The target is a DUF2294 family protein from an Actinomycetota bacterium.

Target sequence: MPTDQVHLRGGELNAALASAVVGIYRTHLGRGPSSACTLHNDDVVTVVMREVMTNAERSLAISGSGPDVSNMRRLFQDTMETDFRVAVERLTDRKVVAFISGNSVNPDVAVETFILDAAL

Starting nanobody, numbered sequentially along the chain: EVQLQASGGGFVQPGGSLRLSCAASGATFRIIMNGWFRQAPGKEREFVSAIFPNIPNGHYYADSVKGRFTISRDNSKNTVYLQMNSLRAEDTATYYCAWHVIDDDGGDKLYWGQGTQVTVSS

A model of the two together, with the target as the first chain:
Amino acid sequence: MPTDQVHLRGGELNAALASAVVGIYRTHLGRGPSSACTLHNDDVVTVVMREVMTNAERSLAISGSGPDVSNMRRLFQDTMETDFRVAVERLTDRKVVAFISGNSVNPDVAVETFILDAAL
Amino acid sequence: EVQLQASGGGFVQPGGSLRLSCAASGATFRIIMNGWFRQAPGKEREFVSAIFPNIPNGHYYADSVKGRFTISRDNSKNTVYLQMNSLRAEDTATYYCAWHVIDDDGGDKLYWGQGTQVTVSS
Repeated sequence: MPTDQVHLRGGELNAALASAVVGIYRTHLGRGPSSACTLHNDDVVTVVMREVMTNAERSLAISGSGPDVSNMRRLFQDTMETDFRVAVERLTDRKVVAFISGNSVNPDVAVETFILDAAL
Repeated sequence: EVQLQASGGGFVQPGGSLRLSCAASGATFRIIMNGWFRQAPGKEREFVSAIFPNIPNGHYYADSVKGRFTISRDNSKNTVYLQMNSLRAEDTATYYCAWHVIDDDGGDKLYWGQGTQVTVSS
């Protein structure tokens, strides 16, 4: 049977997006965030994650190396970009035209923002 | 399960050079980051440098060592190096290597080696 996917929307789409992004974090870093939520409006999707730091990152942050943690986190977010794009494009049936990552060490928060080629 | 051995410390005059090594043994694992840290007496441990094996040109340096220290890896020997040039008295510290890995249970873990002493003095 060919795979026909019903396009998710609203809360179901948000949950699927959050779950996919959390899973990608876990795969790349061995640890996923403890919570994530997705917001979307028009052509913008943002996944906000909390408690995302790995044990190594937490150790660095405690010893006063917060700016180094932030900079190194961006390197990891860049390496995850391809997996993020694939997951978001599959779930939204849109193309990602821009990808923007952000992170904070205190509080421990990361965001992944995707600009799509059309409104959801 | 992972054992890290840091070596290569010693006494050197200001302006001199040393090369630290950190070799790993034990269970197979996926390496996320290899890092160097240092701690001087009476001070907090501080980050020195890191290399990220799966990121092209993936290396990072604390501001205090940029341009003087170079991190590198030899995958065939499962060993990471820190080349320290133009050493200064403030580089005196015990140097520790630490590796962030995804271990055999699928979780992230940070392993620490025993330190190696670097002393920069006239």

All structures and binding effects here are computed, not measured.

Q: True or false: p.Ala50Ile, p.Ile102Val and p.Asp108Ser make the nanobody a weaker predicted binder.

A: True, far weaker, so the starting design remains the reference. No reliable pose emerges. In CDR3, Ile102 had rested on target Leu29 and Gly30, and Asp108 had hydrogen-bonded to target Asn55. Shortening both may loosen that loop, while a bulkier residue 50 in CDR2 may crowd target Met72.

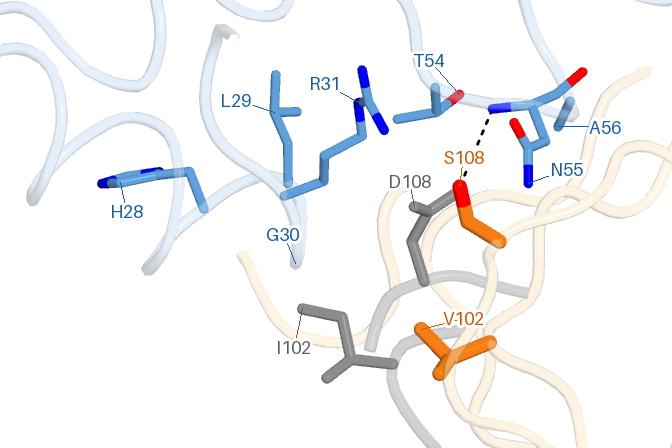
Binder p.Asp108Ser and p.Ile102Val near target Leu29, Gly30 and Asn55, with old side chains gray, new ones orange and target residues blue. Here and below, any dashes link polar atoms that lie close in one sampled model; a bond that most other predictions lack is treated as absent in the text.

Q: If p.Phe52Ile, p.Ile55Gln and p.His100Leu were made, would you expect a stronger or weaker binder?

A: Weaker, by prediction, and the reference stands. The variant cannot be placed with confidence. CDR2 residues Phe52 and Ile55 had covered target Met72, Leu75, Phe76 and Thr79, a mostly greasy helical surface that a smaller side chain and a polar amide probably suit less well. Leucine also removes the polar ring of CDR3's His100 from beside target Thr54.

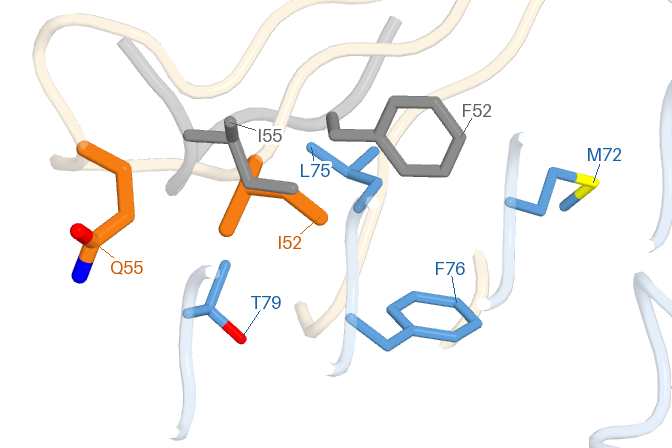
Binder p.Phe52Ile and p.Ile55Gln beside target Met72, Leu75, Phe76 and Thr79.

Q: Suppose someone swapped in p.Ile55Tyr, p.His100Phe and p.Lys109Tyr. Would that be an upgrade for binding?

A: No, a predicted downgrade, so none is kept. Binder Tyr55 trades target Leu75 for a hydrogen bond to His28, binder Phe100 reaches target Phe76, and Tyr109 in CDR3 only grazes target Ala56. The pose shifts, however, and framework residues Phe37 and Phe47 lose target Leu60 and Met72, respectively. The large rings may win contacts at the expense of overall fit.

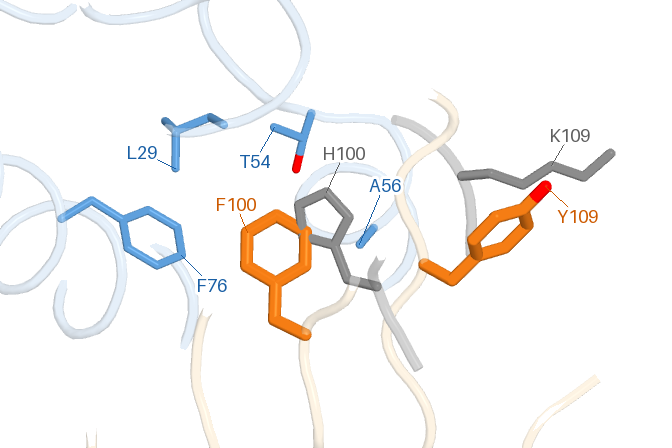
Binder p.His100Phe and p.Lys109Tyr with target Leu29, Thr54, Ala56 and Phe76.

Q: Do p.Ile55Leu and p.His100Asn render the nanobody less effective at binding?

A: No, it is predicted to be more effective, and this variant becomes the reference. Where His100 merely lay against target Thr54 and Ala56, the binder's Asn100 hydrogen-bonds to Thr54 and the Ala56 backbone, a role suited to a small amide. Binder Leu55 keeps target Leu75 and exchanges Thr79 for the more hydrophobic Phe76. Either change could outweigh the losses elsewhere, including framework Tyr60's hydrogen bond to target Asn71.

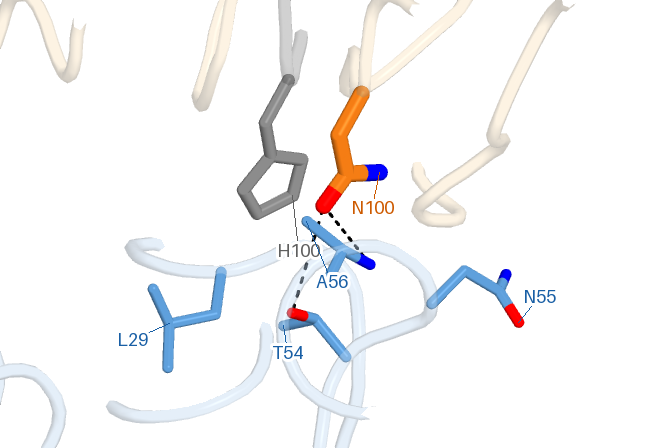
Binder p.His100Asn with target Leu29, Thr54, Asn55 and Ala56.

Q: Predict the direction in which p.Asp108Thr and p.Leu110Ile shift affinity.

A: Downward; computed affinity drops sharply, and the reference is unchanged. There is no dependable pose to inspect. The binder's Asp108 had formed a salt bridge with target Arg31 and hydrogen bonds with Gly30 and Asn55, and threonine cannot supply its charge. Isoleucine's branching might also disturb the fit of CDR3 position 110 against target Asn55.

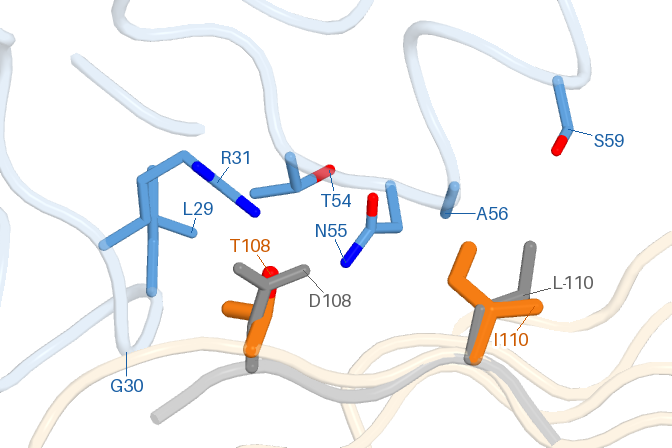
Binder p.Asp108Thr and p.Leu110Ile, overlaid on the reference pose near target Gly30, Arg31 and Asn55.

Q: Is binding gained or reduced with p.Phe29Gly and p.Asn54Ala?

A: Gained, according to the prediction, and both replacements carry forward. CDR1 position 29 has no lasting target contact before or after. In CDR2, Asn54 brushed target Thr79, and Ala54 brushes Phe76 as well. A methyl group may suit that greasy neighbor, but such faint contacts do not really explain the gain.

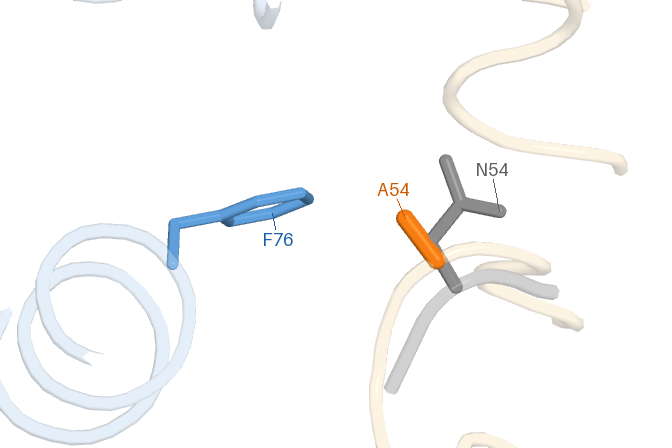
Binder p.Asn54Ala beside target Phe76.

Q: True or false: p.Ile32Tyr, p.Lys109Tyr and p.Leu110Tyr make the nanobody a weaker predicted binder.

A: False, it becomes stronger, and this is the new reference. In CDR1, Ile32 touched only target Leu29. Tyr32 adds packing against target Thr54, Glu57 and Phe76 and hydrogen-bonds to Glu57 and Arg73: a ring tipped with a hydroxyl can serve both greasy and charged neighbors. Binder Tyr110 extends from target Asn55 to Ala56, while Tyr109 makes no stable contact. Tyr32 looks like the main contributor, though it is not tested alone.

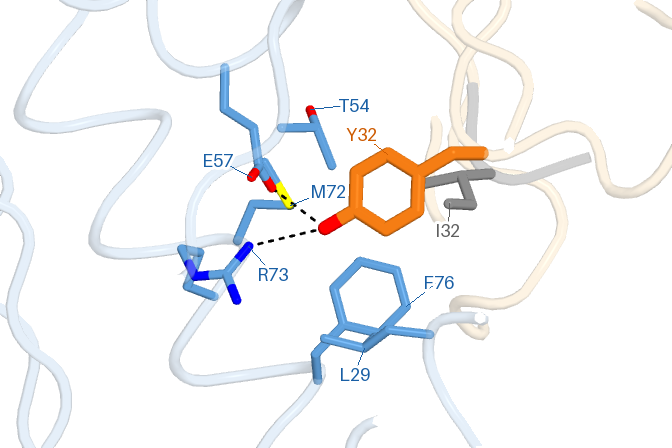
Binder p.Ile32Tyr among target Leu29, Thr54, Glu57, Arg73 and Phe76.

Q: If p.Thr28Ile, p.Ile31Val and p.Gly58Pro were made, would you expect a stronger or weaker binder?

A: Neither; predicted binding is comparable to before, so the reference stays. Positions 28 and 31 in CDR1 and 58 in CDR2 form no persistent contact with the target in either design. Framework Phe47 and Tyr60 pick up packing on the target loop around Pro67, with no evident benefit.

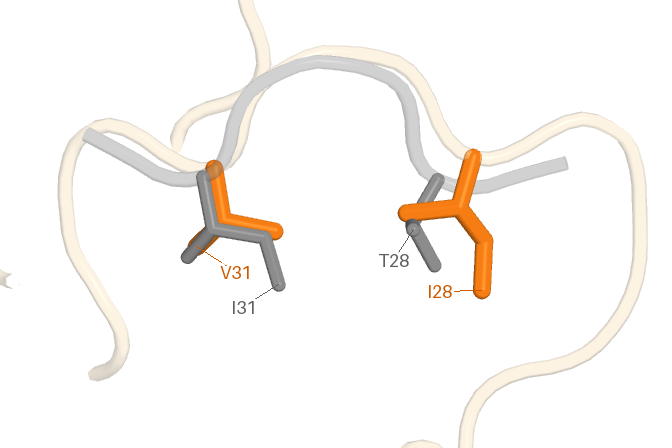
Binder p.Thr28Ile and p.Ile31Val, with no target residue close enough to draw.

Q: Suppose someone swapped in p.Ile31Val, p.Asn34Thr and p.Gly107Asp. Would that be an upgrade for binding?

A: No, a computed downgrade, and they are dropped. Neither the CDR1 positions nor 107 in CDR3 steadily engages the target, before or after. Binder Asp108 even gains a salt bridge to target Arg31, although its backbone loses a hydrogen bond to Asn55. The contacts leave the decline unexplained; giving up a flexible glycine might strain CDR3.

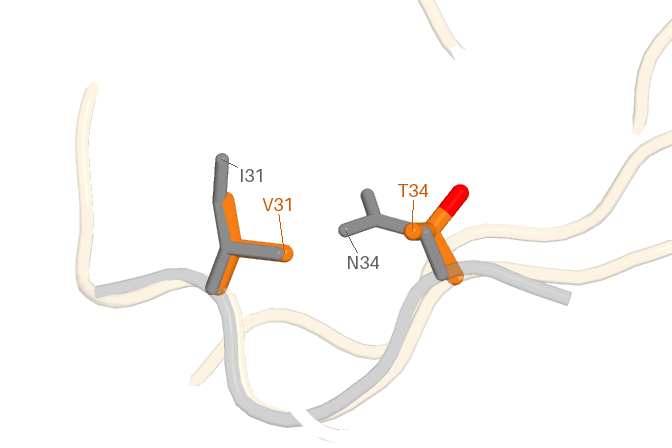
Binder p.Ile31Val and p.Asn34Thr, with no target residue within drawing range.

Q: Do p.Thr28Ile, p.Gly58Pro and p.Val101Ile render the nanobody less effective at binding?

A: No, more effective in the model, and the variant takes over as the reference. None of these residues holds a contact with the target, but binder Phe47 gains target Gly66 and Pro67, and binder Pro56 settles against target Thr79. The same replacements at 28 and 58 were neutral alongside p.Ile31Val, so the difference lies in having Ile101 in CDR3, keeping Ile31, or both. An indirect effect on loop shape is plausible.

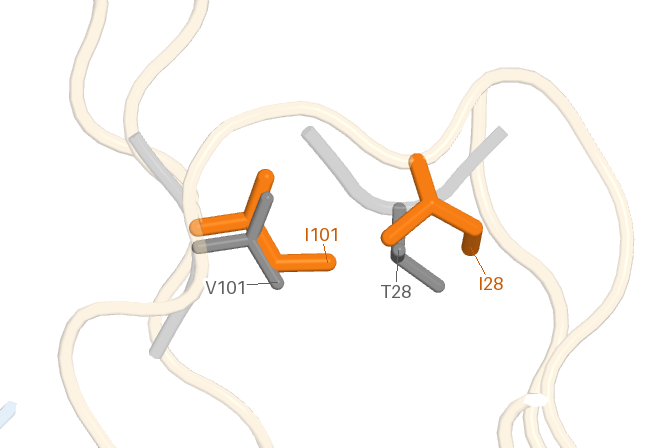
Binder p.Thr28Ile and p.Val101Ile, with no target residue near enough to show.

Q: Predict the direction in which p.Gly106Glu, p.Asp108Tyr and p.Tyr110Ser shift affinity.

A: Downward; affinity is predicted to fall steeply, and the reference is retained. These CDR3 replacements leave no trustworthy pose. In the reference, Asp108 hydrogen-bonds to target Asn55 and pairs with Arg58, a salt bridge tyrosine cannot make. Serine is probably too small to cover target Asn55 and Ala56 as Tyr110 does, and glutamate adds bulk where Gly106 skims target Gly30 and Arg31.

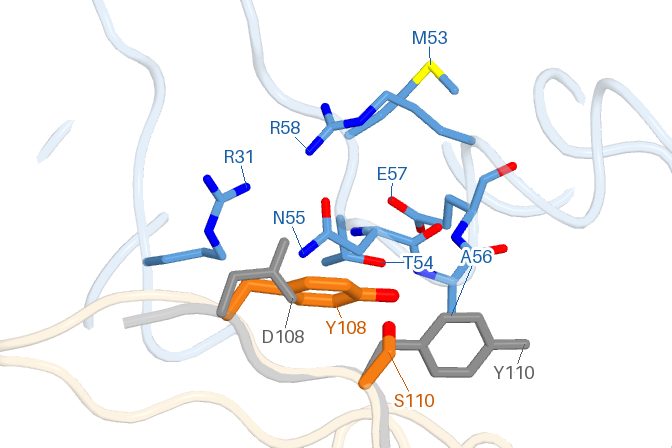
Binder p.Asp108Tyr and p.Tyr110Ser, overlaid on the reference pose near target Asn55, Ala56 and Arg58.

Q: Is binding gained or reduced with p.Tyr32Pro and p.Asp103Glu?

A: Greatly reduced, by prediction, so neither is adopted. The model finds no convincing pose. Proline lacks the reach and hydroxyl with which binder Tyr32 engages target Phe76, Glu57 and Arg73, and it may bend CDR1. That seems a likelier cause than lengthening Asp103 in CDR3, which hardly meets target Gly30.

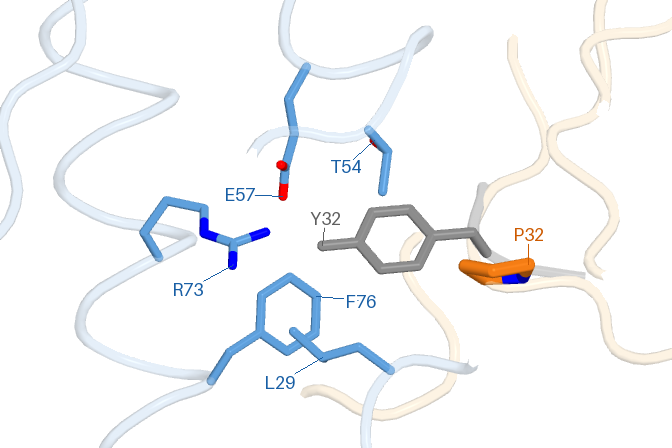
Binder p.Tyr32Pro with target Leu29, Thr54, Glu57, Arg73 and Phe76.

Q: True or false: p.Asn100Leu and p.Gly106Trp make the nanobody a weaker predicted binder.

A: True, much weaker, and the reference holds. The variant's placement is uncertain. Leucine is close to asparagine in size, but its side chain cannot make the hydrogen bonds from binder position 100 to target Thr54 and Ala56. Tryptophan at 106 could also crowd target Gly30 and Arg31 or distort CDR3, so the cause may be shared.

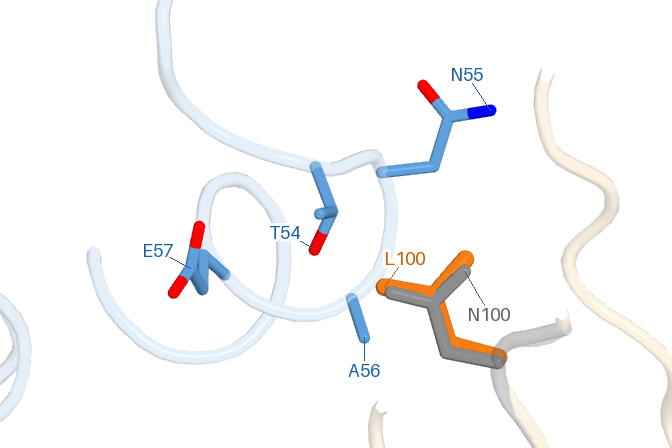
Binder p.Asn100Leu, overlaid on the reference pose beside target Thr54, Asn55, Ala56 and Glu57.

Q: If p.Met33Leu, p.Phe52Val and p.Ala54Ser were made, would you expect a stronger or weaker binder?

A: Weaker, as modelled, so these are set aside. Leu33 in CDR1 preserves contact with target Ala56, and binder Ser54 preserves contact with target Phe76. Binder Val52, however, reaches only Phe76, whereas phenylalanine also spanned target Met72. Although binder Leu55 picks up Met72, framework Phe47 and Tyr60 lose target Pro67. Valine may simply underfill this hydrophobic site.

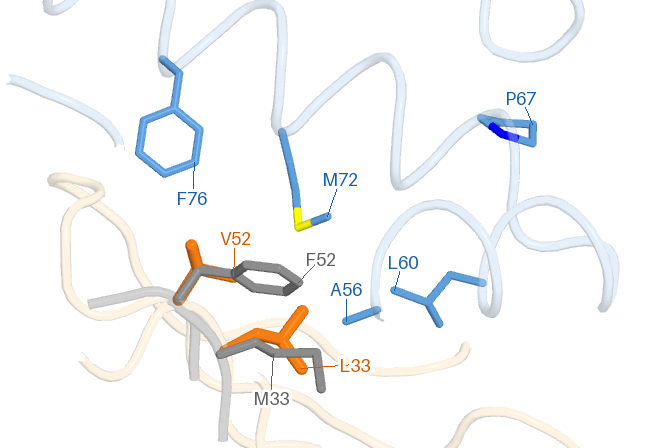
Binder p.Phe52Val and p.Met33Leu with target Ala56, Pro67, Met72 and Phe76.

Q: Suppose someone swapped in p.Phe52Trp and p.Asp108Leu. Would that be an upgrade for binding?

A: No, a large predicted downgrade, leaving the reference in place. No credible pose results. Leucine at binder position 108 forfeits the salt bridge to target Arg58 and puts a greasy group beside polar Asn55. Tryptophan at 52 might be too big for the site on target Met72 and Phe76, but the effects cannot be separated.

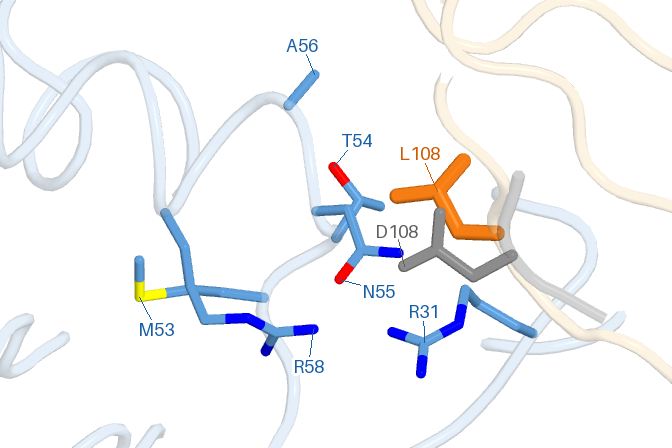
Binder p.Asp108Leu, overlaid on the reference pose near target Arg31, Thr54, Asn55 and Arg58.

The best design overall carries p.Thr28Ile, p.Phe29Gly, p.Ile32Tyr, p.Asn54Ala, p.Ile55Leu, p.Gly58Pro, p.His100Asn, p.Val101Ile, p.Lys109Tyr and p.Leu110Tyr. It is predicted to bind far better than the starting nanobody, with a confidently modelled interface.

Final sequence: EVQLQASGGGFVQPGGSLRLSCAASGAIGRIYMNGWFRQAPGKEREFVSAIFPALPNPHYYADSVKGRFTISRDNSKNTVYLQMNSLRAEDTATYYCAWNIIDDDGGDYYYWGQGTQVTVSS

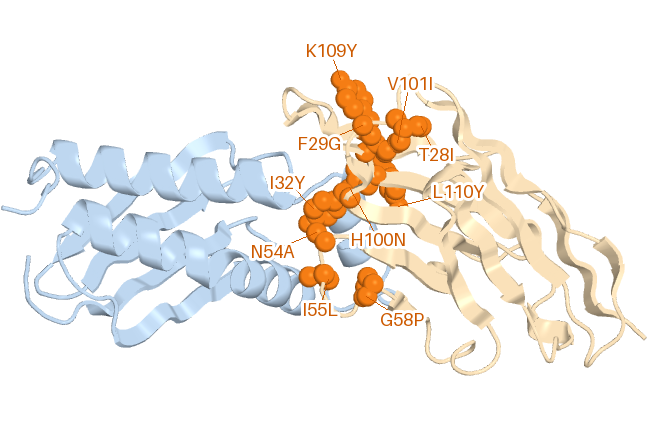
The whole final complex, with the target pale blue, the binder pale orange and side chains that differ from the start as orange spheres.

Against the target's helical patch of Met72, Leu75 and Phe76, the predictions favor hydrophobic binder residues: Phe52 and Leu55, with a small Ala54 alongside. Framework Phe37, Phe47 and Tyr60 extend that packing across target Leu60 and Pro67. Binder Tyr32 links greasy and charged target residues, while binder Arg30 hydrogen-bonds to the backbone of target Thr27 and His28.

Along target Thr54 to Arg58, they favor a compact amide at binder position 100, an aspartate at 108 within reach of an arginine, and a tyrosine at 110 for packing. They argue against hydrophobic residues at 100, proline at 32, bulk in place of Gly106, and replacing Phe52 or Asp108. Every variant that loses Asp108 is predicted to bind far worse, though, as throughout, other replacements accompany the change.